Client: A tryptophan sits among phenylalanines and arginines on a short helix of my target, a DUF192 domain-containing protein from unclassified Candidatus Hadarchaeia. I have a 63-residue minibinder designed for that site.

The target sequence is: MRLVNLTTGKLLASEVELADTFWRRFRGLMLRGKFQQGKALLFKFPKPGRRSVHMWFVRFSIDLVYLDSSFRVVELRAQLKPWRFYRPRATVSYLIELPAGTISRVRVEVGHEISLEGKR

The starting binder is: NLEEALEEFLDEVEEENEDSGDPNDKDVEKFLEKLEKAAETEEEKKAAEMLSEMLIFNFEEYR

Predicted complex (target, then binder):
């Protein structure tokens, strides 16, 4: 599976993991040793809501891309550091967690459309 | 140590609740017991408390 920005044609990630159960979402990236460029963790929430992110036990900085139910970018947070907390302003249905620097490198912007492509 | 206890808990609940929706009271009790027992430093105790609070109260829907 991969994540593509349909608006720009650029690739966000080539290796995508799904966090589609409560416990997968709760675990997130905690205790993970590495989170290399090209990887993504895609959160699918059971209903729309504001989705705060904590970085307890997360060993590296990440970028946040918040999506509405149509997979459109509605909010961004770059460079969220370990042991920090971020409370978004937007109501979302999905969240993409990416290695820090991905937003800047790929130039993700609010309003862009994202697509999840590939099997499963 | 605390990280090992957290990993064991997460592995256990994912096995028991492969397709689980919300956590149940037994999962919360198990989490509190494992992490409270394993937390030794003040920093570890603080981290365990924050995770417990997020799990128990769900103050903000978050991951």
């Amino acid at each position: 599976m991969r994540l593509v920005n349909l608006t720009t044609g650029k690739l966000l990630a080539s290796e995508v993991e799904l966090a589609d159960t409560f416990w997968r979402r709760f675990r997130g990236l905690m205790l993970r040793g590495k989170f290399q460029q090209g990887k993504a963790l895609l959160f699918k929430f059971p209903k729309p809501g504001r989705r705060s992110v904590h970085m307890w036990f997360v060993r590296f900085s990440i970028d946040l891309v918040y999506l509405d139910s149509s997979f459109r970018v509605v909010e961004l947070r770059a460079q969220l550091k370990p042991w920090r907390f971020y409370r978004p302003r937007a109501t979302v249905s999905y969240l993409i967690e990416l290695p820090a620097g991905t937003i800047s490198r790929v130039r993700v912007e609010v309003g862009h459309e994202i697509s999840l492509e590939g099997k499963r | 140590n605390l990280e090992e206890a957290l990993e064991e808990f997460l592995d256990e609940v994912e096995e028991e609740n492969e397709d689980s929706g919300d956590p149940n009271d037994k999962d919360v009790e198990k989490f509190l017991e494992k992490l409270e027992k394993a937390a030794e430093t003040e920093e570890e105790k603080k981290a365990a408390e924050m995770l417990s609070e997020m799990l128990i109260f769900n103050f903000e829907e978050y991951r």

Consultant: That tryptophan is the target's Trp23. The binder's first and third helices cover the nonpolar patch running from it through Phe26, Met30 and Leu31 to Phe57, with acidic side chains meeting the arginines alongside. All structures and binding effects here are model predictions, so experiments might show something different.

Client: Each mutant builds on the best design so far, with mutations named by binder position. What does Leu10Thr + Leu55Met do?

Consultant: It is predicted to diminish binding greatly, and the complex cannot be modelled reliably. Originally, Leu10 in the first helix rests against the target's Phe26 and Arg27, and Leu55 in the third against its Phe22, Trp23 and Phe26. Threonine is smaller and more polar, and methionine more flexible, so either could loosen that fit.

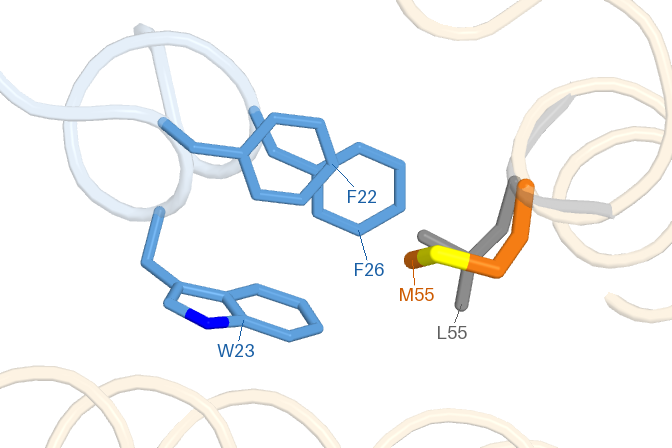
Leu55Met beside the target's Phe22, Trp23 and Phe26, with the old side chain gray, the new one orange and target residues blue. These views use one predicted model apiece and draw its polar contacts as dashes; the text follows the consensus of the predictions, so the two can differ.

Client: How about Leu10Phe + Ser20Trp?

Consultant: Predicted binding is essentially unchanged, so neither is kept. Phe10 retains the leucine's partners and adds the target's Met30. Loop residue Ser20 only grazes the target's Trp23, whereas tryptophan there lies against Trp23, Arg24 and Arg27 and makes a backbone hydrogen bond to Thr21. However, the binder's Asp11 and Glu14 lose their salt bridges to Arg27, which may cancel the gain.

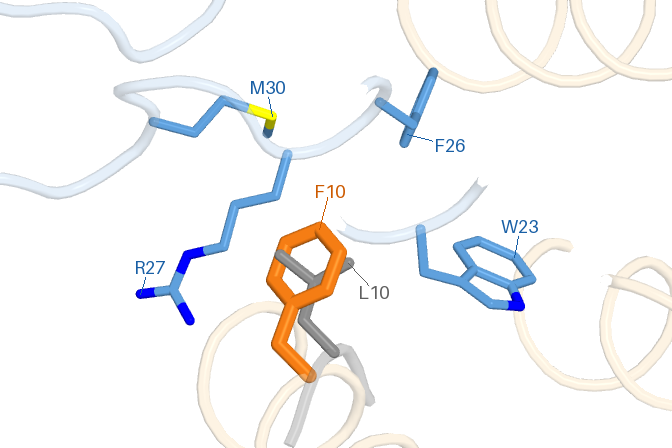
Leu10Phe with the target's Trp23, Phe26, Arg27 and Met30.

Client: And Leu2Val + Glu60Tyr?

Consultant: The predicted effect is negative. Near the start of the first helix, valine touches the target's Phe57 just as leucine does. Position 60, in the third helix, has no lasting target contact with either side chain. The contacts don't explain the decline, though valine is generally less comfortable in a helix.

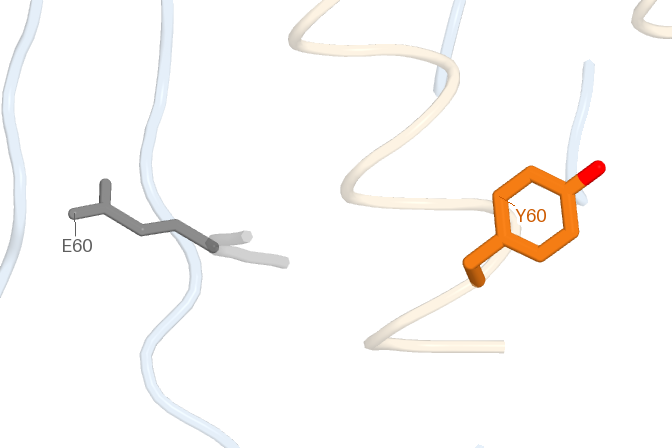
Glu60Tyr, with the old binder laid onto the new pose and no target residue close enough to draw.

Client: What happens with Leu51Ile?

Consultant: This mutant is predicted to diminish binding. From the third helix, Leu51 reaches the target's Phe26, Met30 and Phe57. Isoleucine holds both rings but loses Met30. It is the same size but branches nearer the backbone, which suggests that shape matters here as well as hydrophobicity.

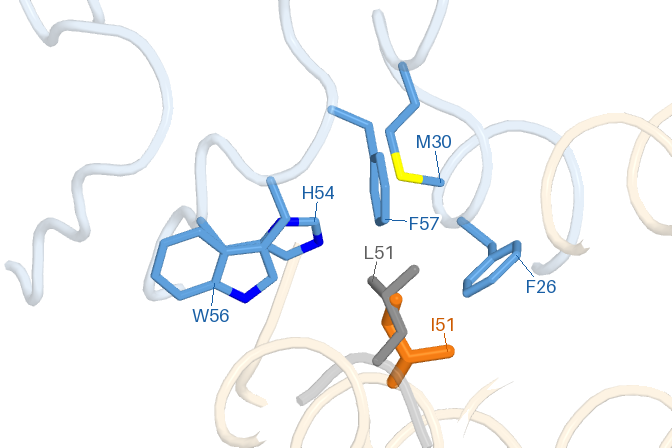
Leu51Ile among the target's Phe26, Met30, His54, Trp56 and Phe57.

Client: What about Glu7Thr + Leu51Phe?

Consultant: The predicted effect is strongly negative, with no trustworthy placement of the binder. In the starting design, Glu7 of the first helix leans on the target's Leu31. Threonine could weaken that contact or the helix, and a ring may be too bulky for Leu51's niche, but the two effects can't be separated.

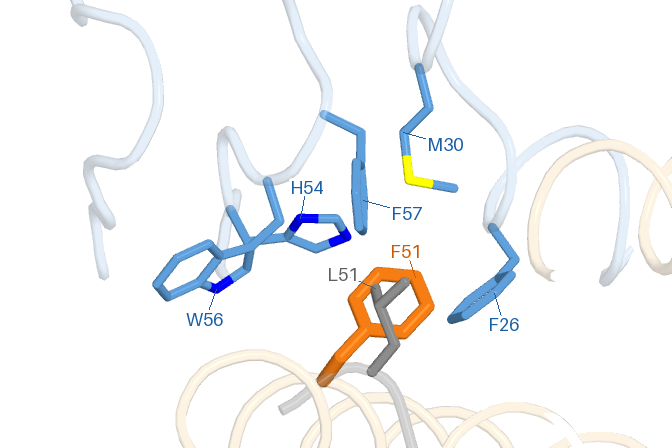
Leu51Phe with the target's Phe26, Met30, His54, Trp56 and Phe57.

Client: How does Glu61Asp + Arg63Ala fare?

Consultant: It leaves predicted binding about level and is not carried forward. At the binder's C-terminal end, the shorter Asp61 loses the salt bridge to the target's Arg51, and Ala63 loses the one to Glu97 while still touching Phe43. Backbone hydrogen bonds to the target's Ser52 and His54 survive, and the binder's Asp19 gains a salt bridge to Arg24. The terminal bridges may be dispensable, or simply compensated for.

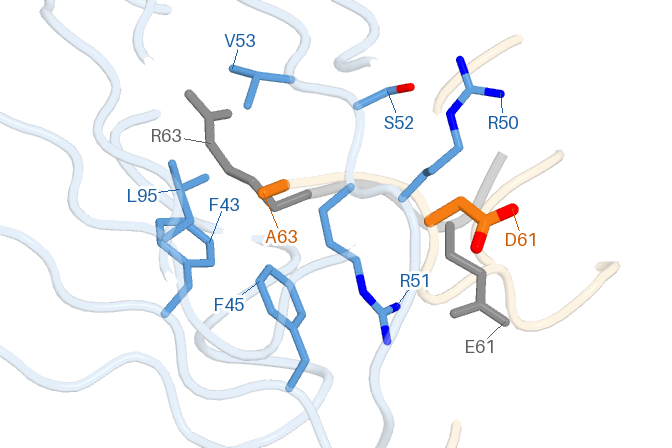
Arg63Ala and Glu61Asp near the target's Phe43, Phe45, Arg51, Ser52 and Val53.

Client: What does Asn58Gln do?

Consultant: It is predicted to boost binding greatly, and becomes the best design so far. Asn58, in the third helix, has no persistent target contact. Glutamine hydrogen-bonds to both the backbone and side chain of the target's Ser52, so one extra methylene apparently brings the amide within reach. Other contacts shift too: the binder's Phe31 meets the target's Trp23, its Phe57 meets Phe85, and its Leu10 trades Phe26 for Met30.

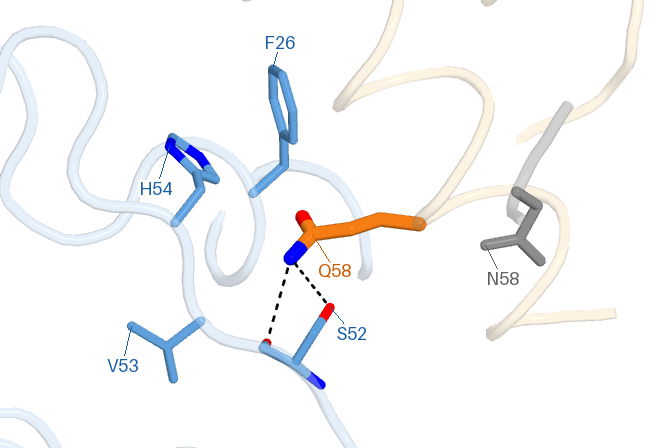
Asn58Gln with the target's Phe26, Ser52, Val53 and His54.

Client: With Gln58 in place, what about Leu10Met + Glu14Tyr?

Consultant: Expect a large negative effect on binding. In the first helix, Met10 keeps the target's Arg27 but loses Met30. Glu14 touches the target's Trp23 and Arg24 and forms a salt bridge with Arg27, while tyrosine keeps only Arg24. A neutral ring probably serves this positive edge less well, though either mutation could be responsible.

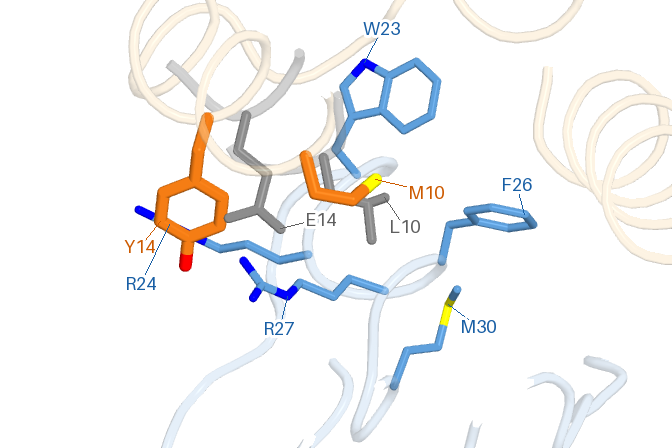
Glu14Tyr and Leu10Met facing the target's Trp23, Arg24, Phe26, Arg27 and Met30.

Client: And Glu3Ser + Leu55Lys?

Consultant: The pair is predicted to diminish binding sharply, and the bound arrangement becomes uncertain. Glu3, early in the first helix, lies along the target's Leu31 and Phe57 and pairs with Arg59. Serine has neither its reach nor its charge. Lys55 would bring a positive charge into the target's aromatic cluster, near several arginines. Both are plausible liabilities.

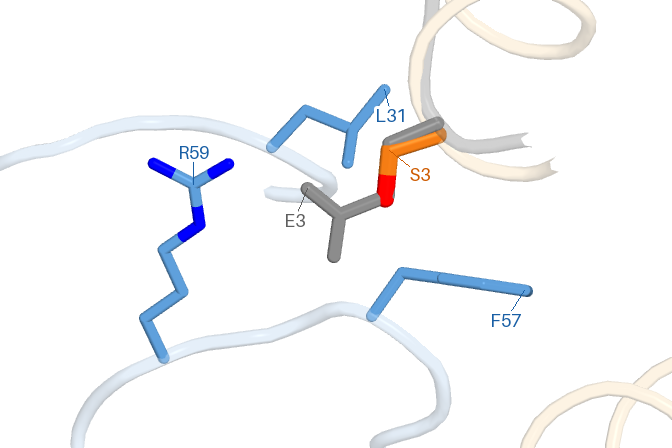
Glu3Ser beside the target's Leu31, Phe57 and Arg59.

Client: What is the outcome of Leu6Phe?

Consultant: A strongly negative effect is predicted. Leu6, in the first helix, fits against the target's Met30, Leu31 and Phe57. Phenylalanine keeps the first two but exchanges Phe57 for Phe26. Meanwhile the binder's Leu10 loses Met30, and its Glu14 loses Trp23 and Arg24. The larger ring seems to disturb how the helix sits.

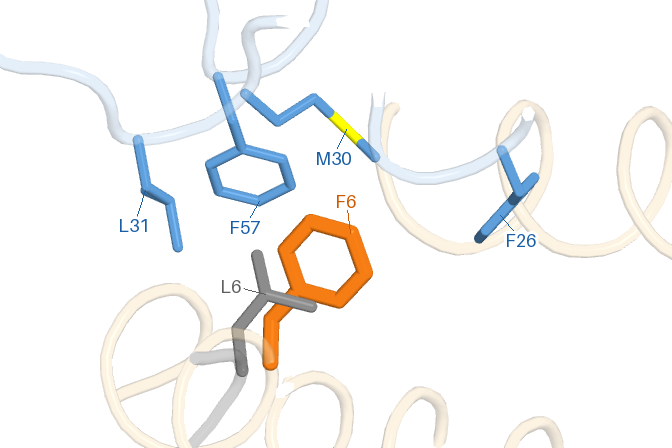
Leu6Phe among the target's Phe26, Met30, Leu31 and Phe57.

Client: How about Glu3His + Glu14Ala?

Consultant: Together they are predicted to diminish binding substantially. His3 keeps the target's Leu31 but loses Phe57 and the Arg59 salt bridge. Ala14 merely brushes the target's Arg24, giving up Trp23 and the Arg27 bridge. The first helix thus loses a charge pair at each end, a likely cause, although the share of each is unknown.

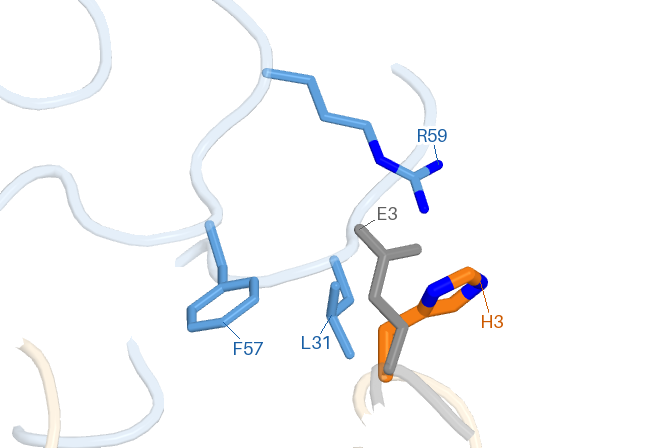
Glu3His with the target's Leu31, Phe57 and Arg59.

Client: What about Ser20Asp + Ala47Leu?

Consultant: The predicted effect is positive, making this the best design so far. In the third helix, Leu47 touches the same target residues as the alanine, Phe57 and Trp83, but may fill the space beside those rings more fully. In the loop, neither serine nor aspartate at 20 holds a target contact, though a negative charge could suit the nearby arginines. Neither mutation can take sole credit.

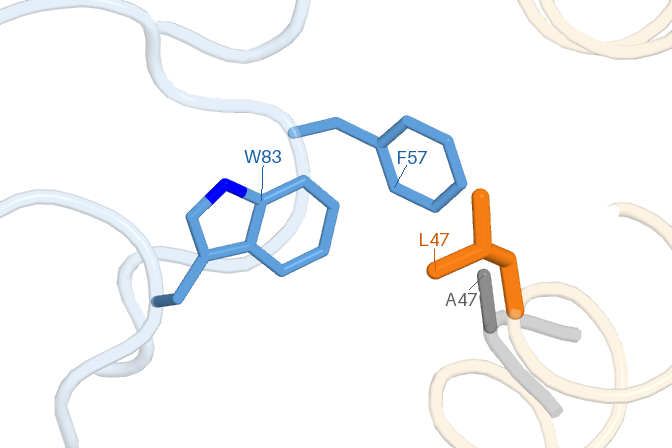
Ala47Leu against the target's Phe57 and Trp83.

Client: From there, what does Leu47Gln + Leu55Ala do?

Consultant: It is predicted to diminish binding. Gln47 still reaches the target's Phe57 and Trp83, but offers a polar amide to those rings. Ala55 keeps only the target's Phe26, losing Phe22 and Trp23. Both mutations reduce nonpolar surface against aromatic residues, so both may contribute.

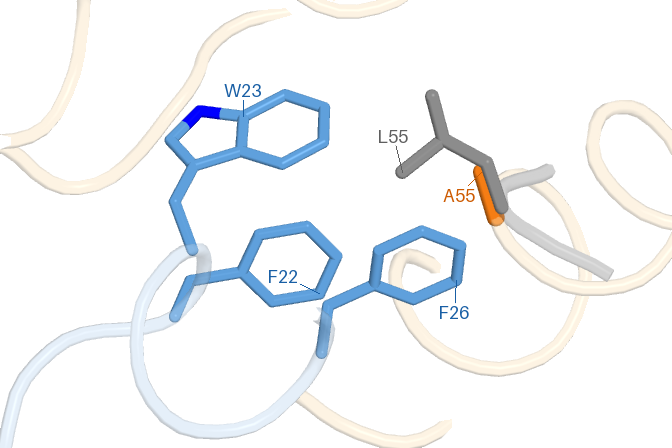
Leu55Ala beside the target's Phe22, Trp23 and Phe26.

Client: And Val13Met + Glu18Pro?

Consultant: The predicted effect is roughly neutral, so the pair is set aside. Met13, in the first helix, touches the target's Trp23 as valine does. Loop position 18 stays peripheral, with glutamate skimming the target's Arg24 and proline its Thr21. The binder's Asp20 gains a salt bridge to Arg25 while its Pro23 loses the target's Trp23, perhaps an even trade.

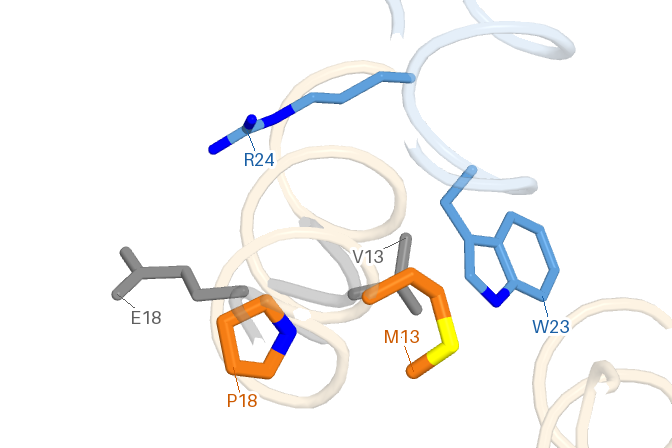
Val13Met and Glu18Pro near the target's Trp23 and Arg24.

Client: What happens with Tyr62Asp?

Consultant: Here the predicted effect is negative. Tyr62, at the end of the third helix, rests on the target's Phe22 and Pro46. Aspartate keeps Pro46 and gains salt bridges to Arg25 and Arg51, but loses Phe22. Exposed charge pairs compete with water, and apparently these don't repay the lost ring contact.

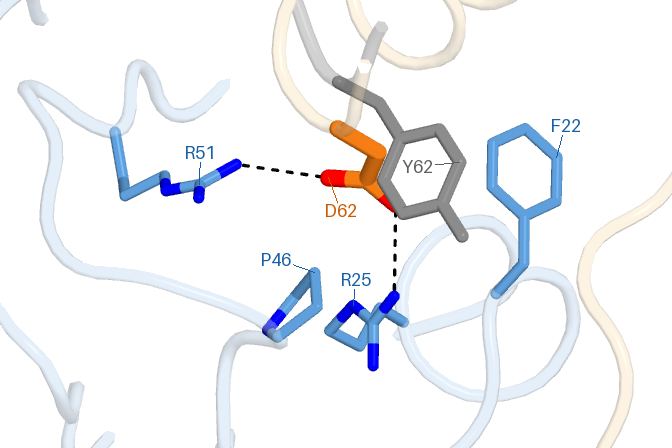
Tyr62Asp with the target's Phe22, Arg25, Pro46 and Arg51.

Client: How does Val13Met + Pro23Ala fare?

Consultant: It is predicted to boost binding and takes over as the best design so far. Met13 again touches the target's Trp23, while Ala23 in the binder's loop keeps the target's Phe22 and releases Trp23. The binder's Leu10 regains Phe26, and its Asp20 reaches Thr21 and pairs with Arg25. Removing proline may let the loop settle better, but that salt bridge also appears in the neutral Met13 mutant, and neither mutation is tested alone.

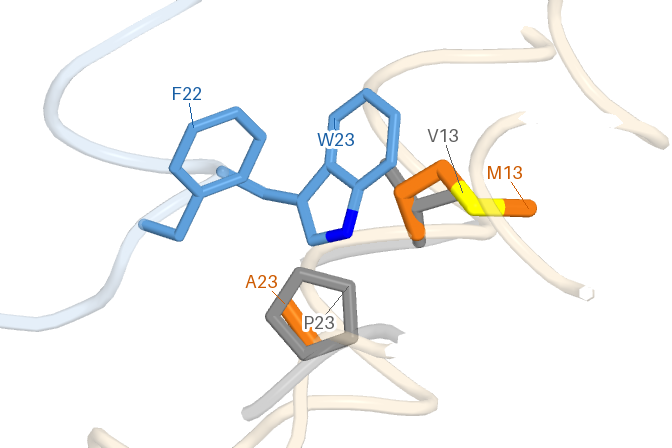
Pro23Ala and Val13Met beside the target's Phe22 and Trp23.

Client: What about Leu55Ala on that design?

Consultant: The predicted effect is large and negative. Alanine again holds only the target's Phe26, abandoning Phe22 and Trp23. The binder's first helix also loses contacts, including the salt bridge from Glu3 to the target's Arg59. As a single mutation, this points to the leucine's bulk as important for filling the aromatic cluster.

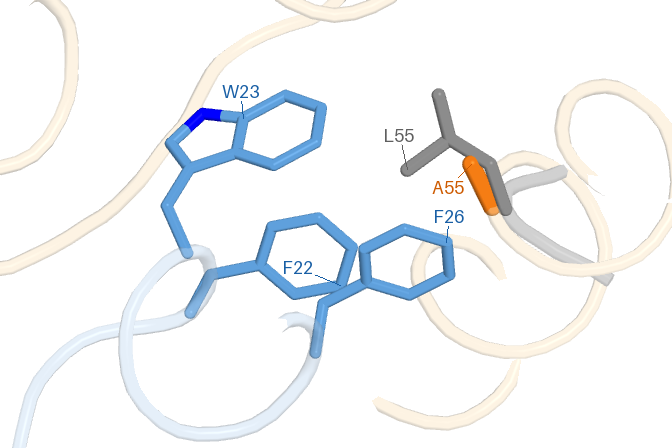
Leu55Ala with the target's Phe22, Trp23 and Phe26.

Client: Which design comes out on top?

Consultant: The one carrying Val13Met + Ser20Asp + Pro23Ala + Ala47Leu + Asn58Gln. It is predicted to boost binding greatly over the start, and its interface is modelled with confidence.

Its sequence is: NLEEALEEFLDEMEEENEDDGDANDKDVEKFLEKLEKAAETEEEKKLAEMLSEMLIFQFEEYR

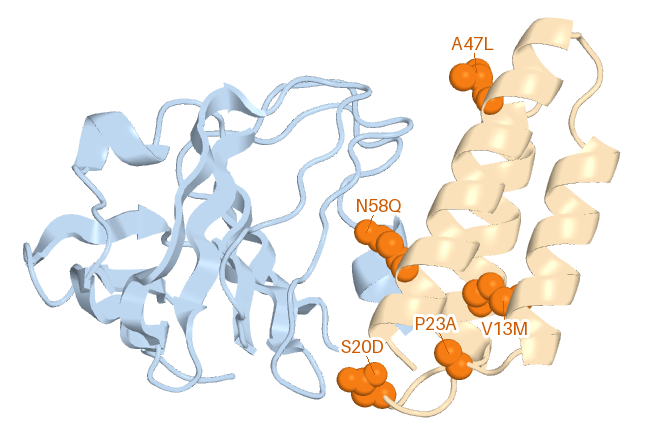
The final complex, with the target pale blue, the binder pale orange and side chains that differ from the start as orange spheres.

Client: So what does this target want from a binder?

Consultant: The predictions favor a closely fitted nonpolar center, with binder leucines at 6, 51 and 55 covering the target's Phe22, Trp23, Phe26, Met30, Leu31 and Phe57. They also favor glutamine at 58, long enough to hydrogen-bond to the target's Ser52, and tyrosine at 62 against its Phe22.

With less certainty, because the evidence comes from paired mutations, they favor leucine at 47 beside the target's Phe57 and Trp83, leucine or phenylalanine at 10, and methionine at 13 together with alanine at 23. The same caution applies to acidic residues at 3, 14 and 20, facing the target's Arg59, Arg27 and Arg25.

They argue against enlarging Leu6, moving the branch of Leu51, shrinking Leu55, or trading the ring at 62 for a negative charge, even when that adds salt bridges.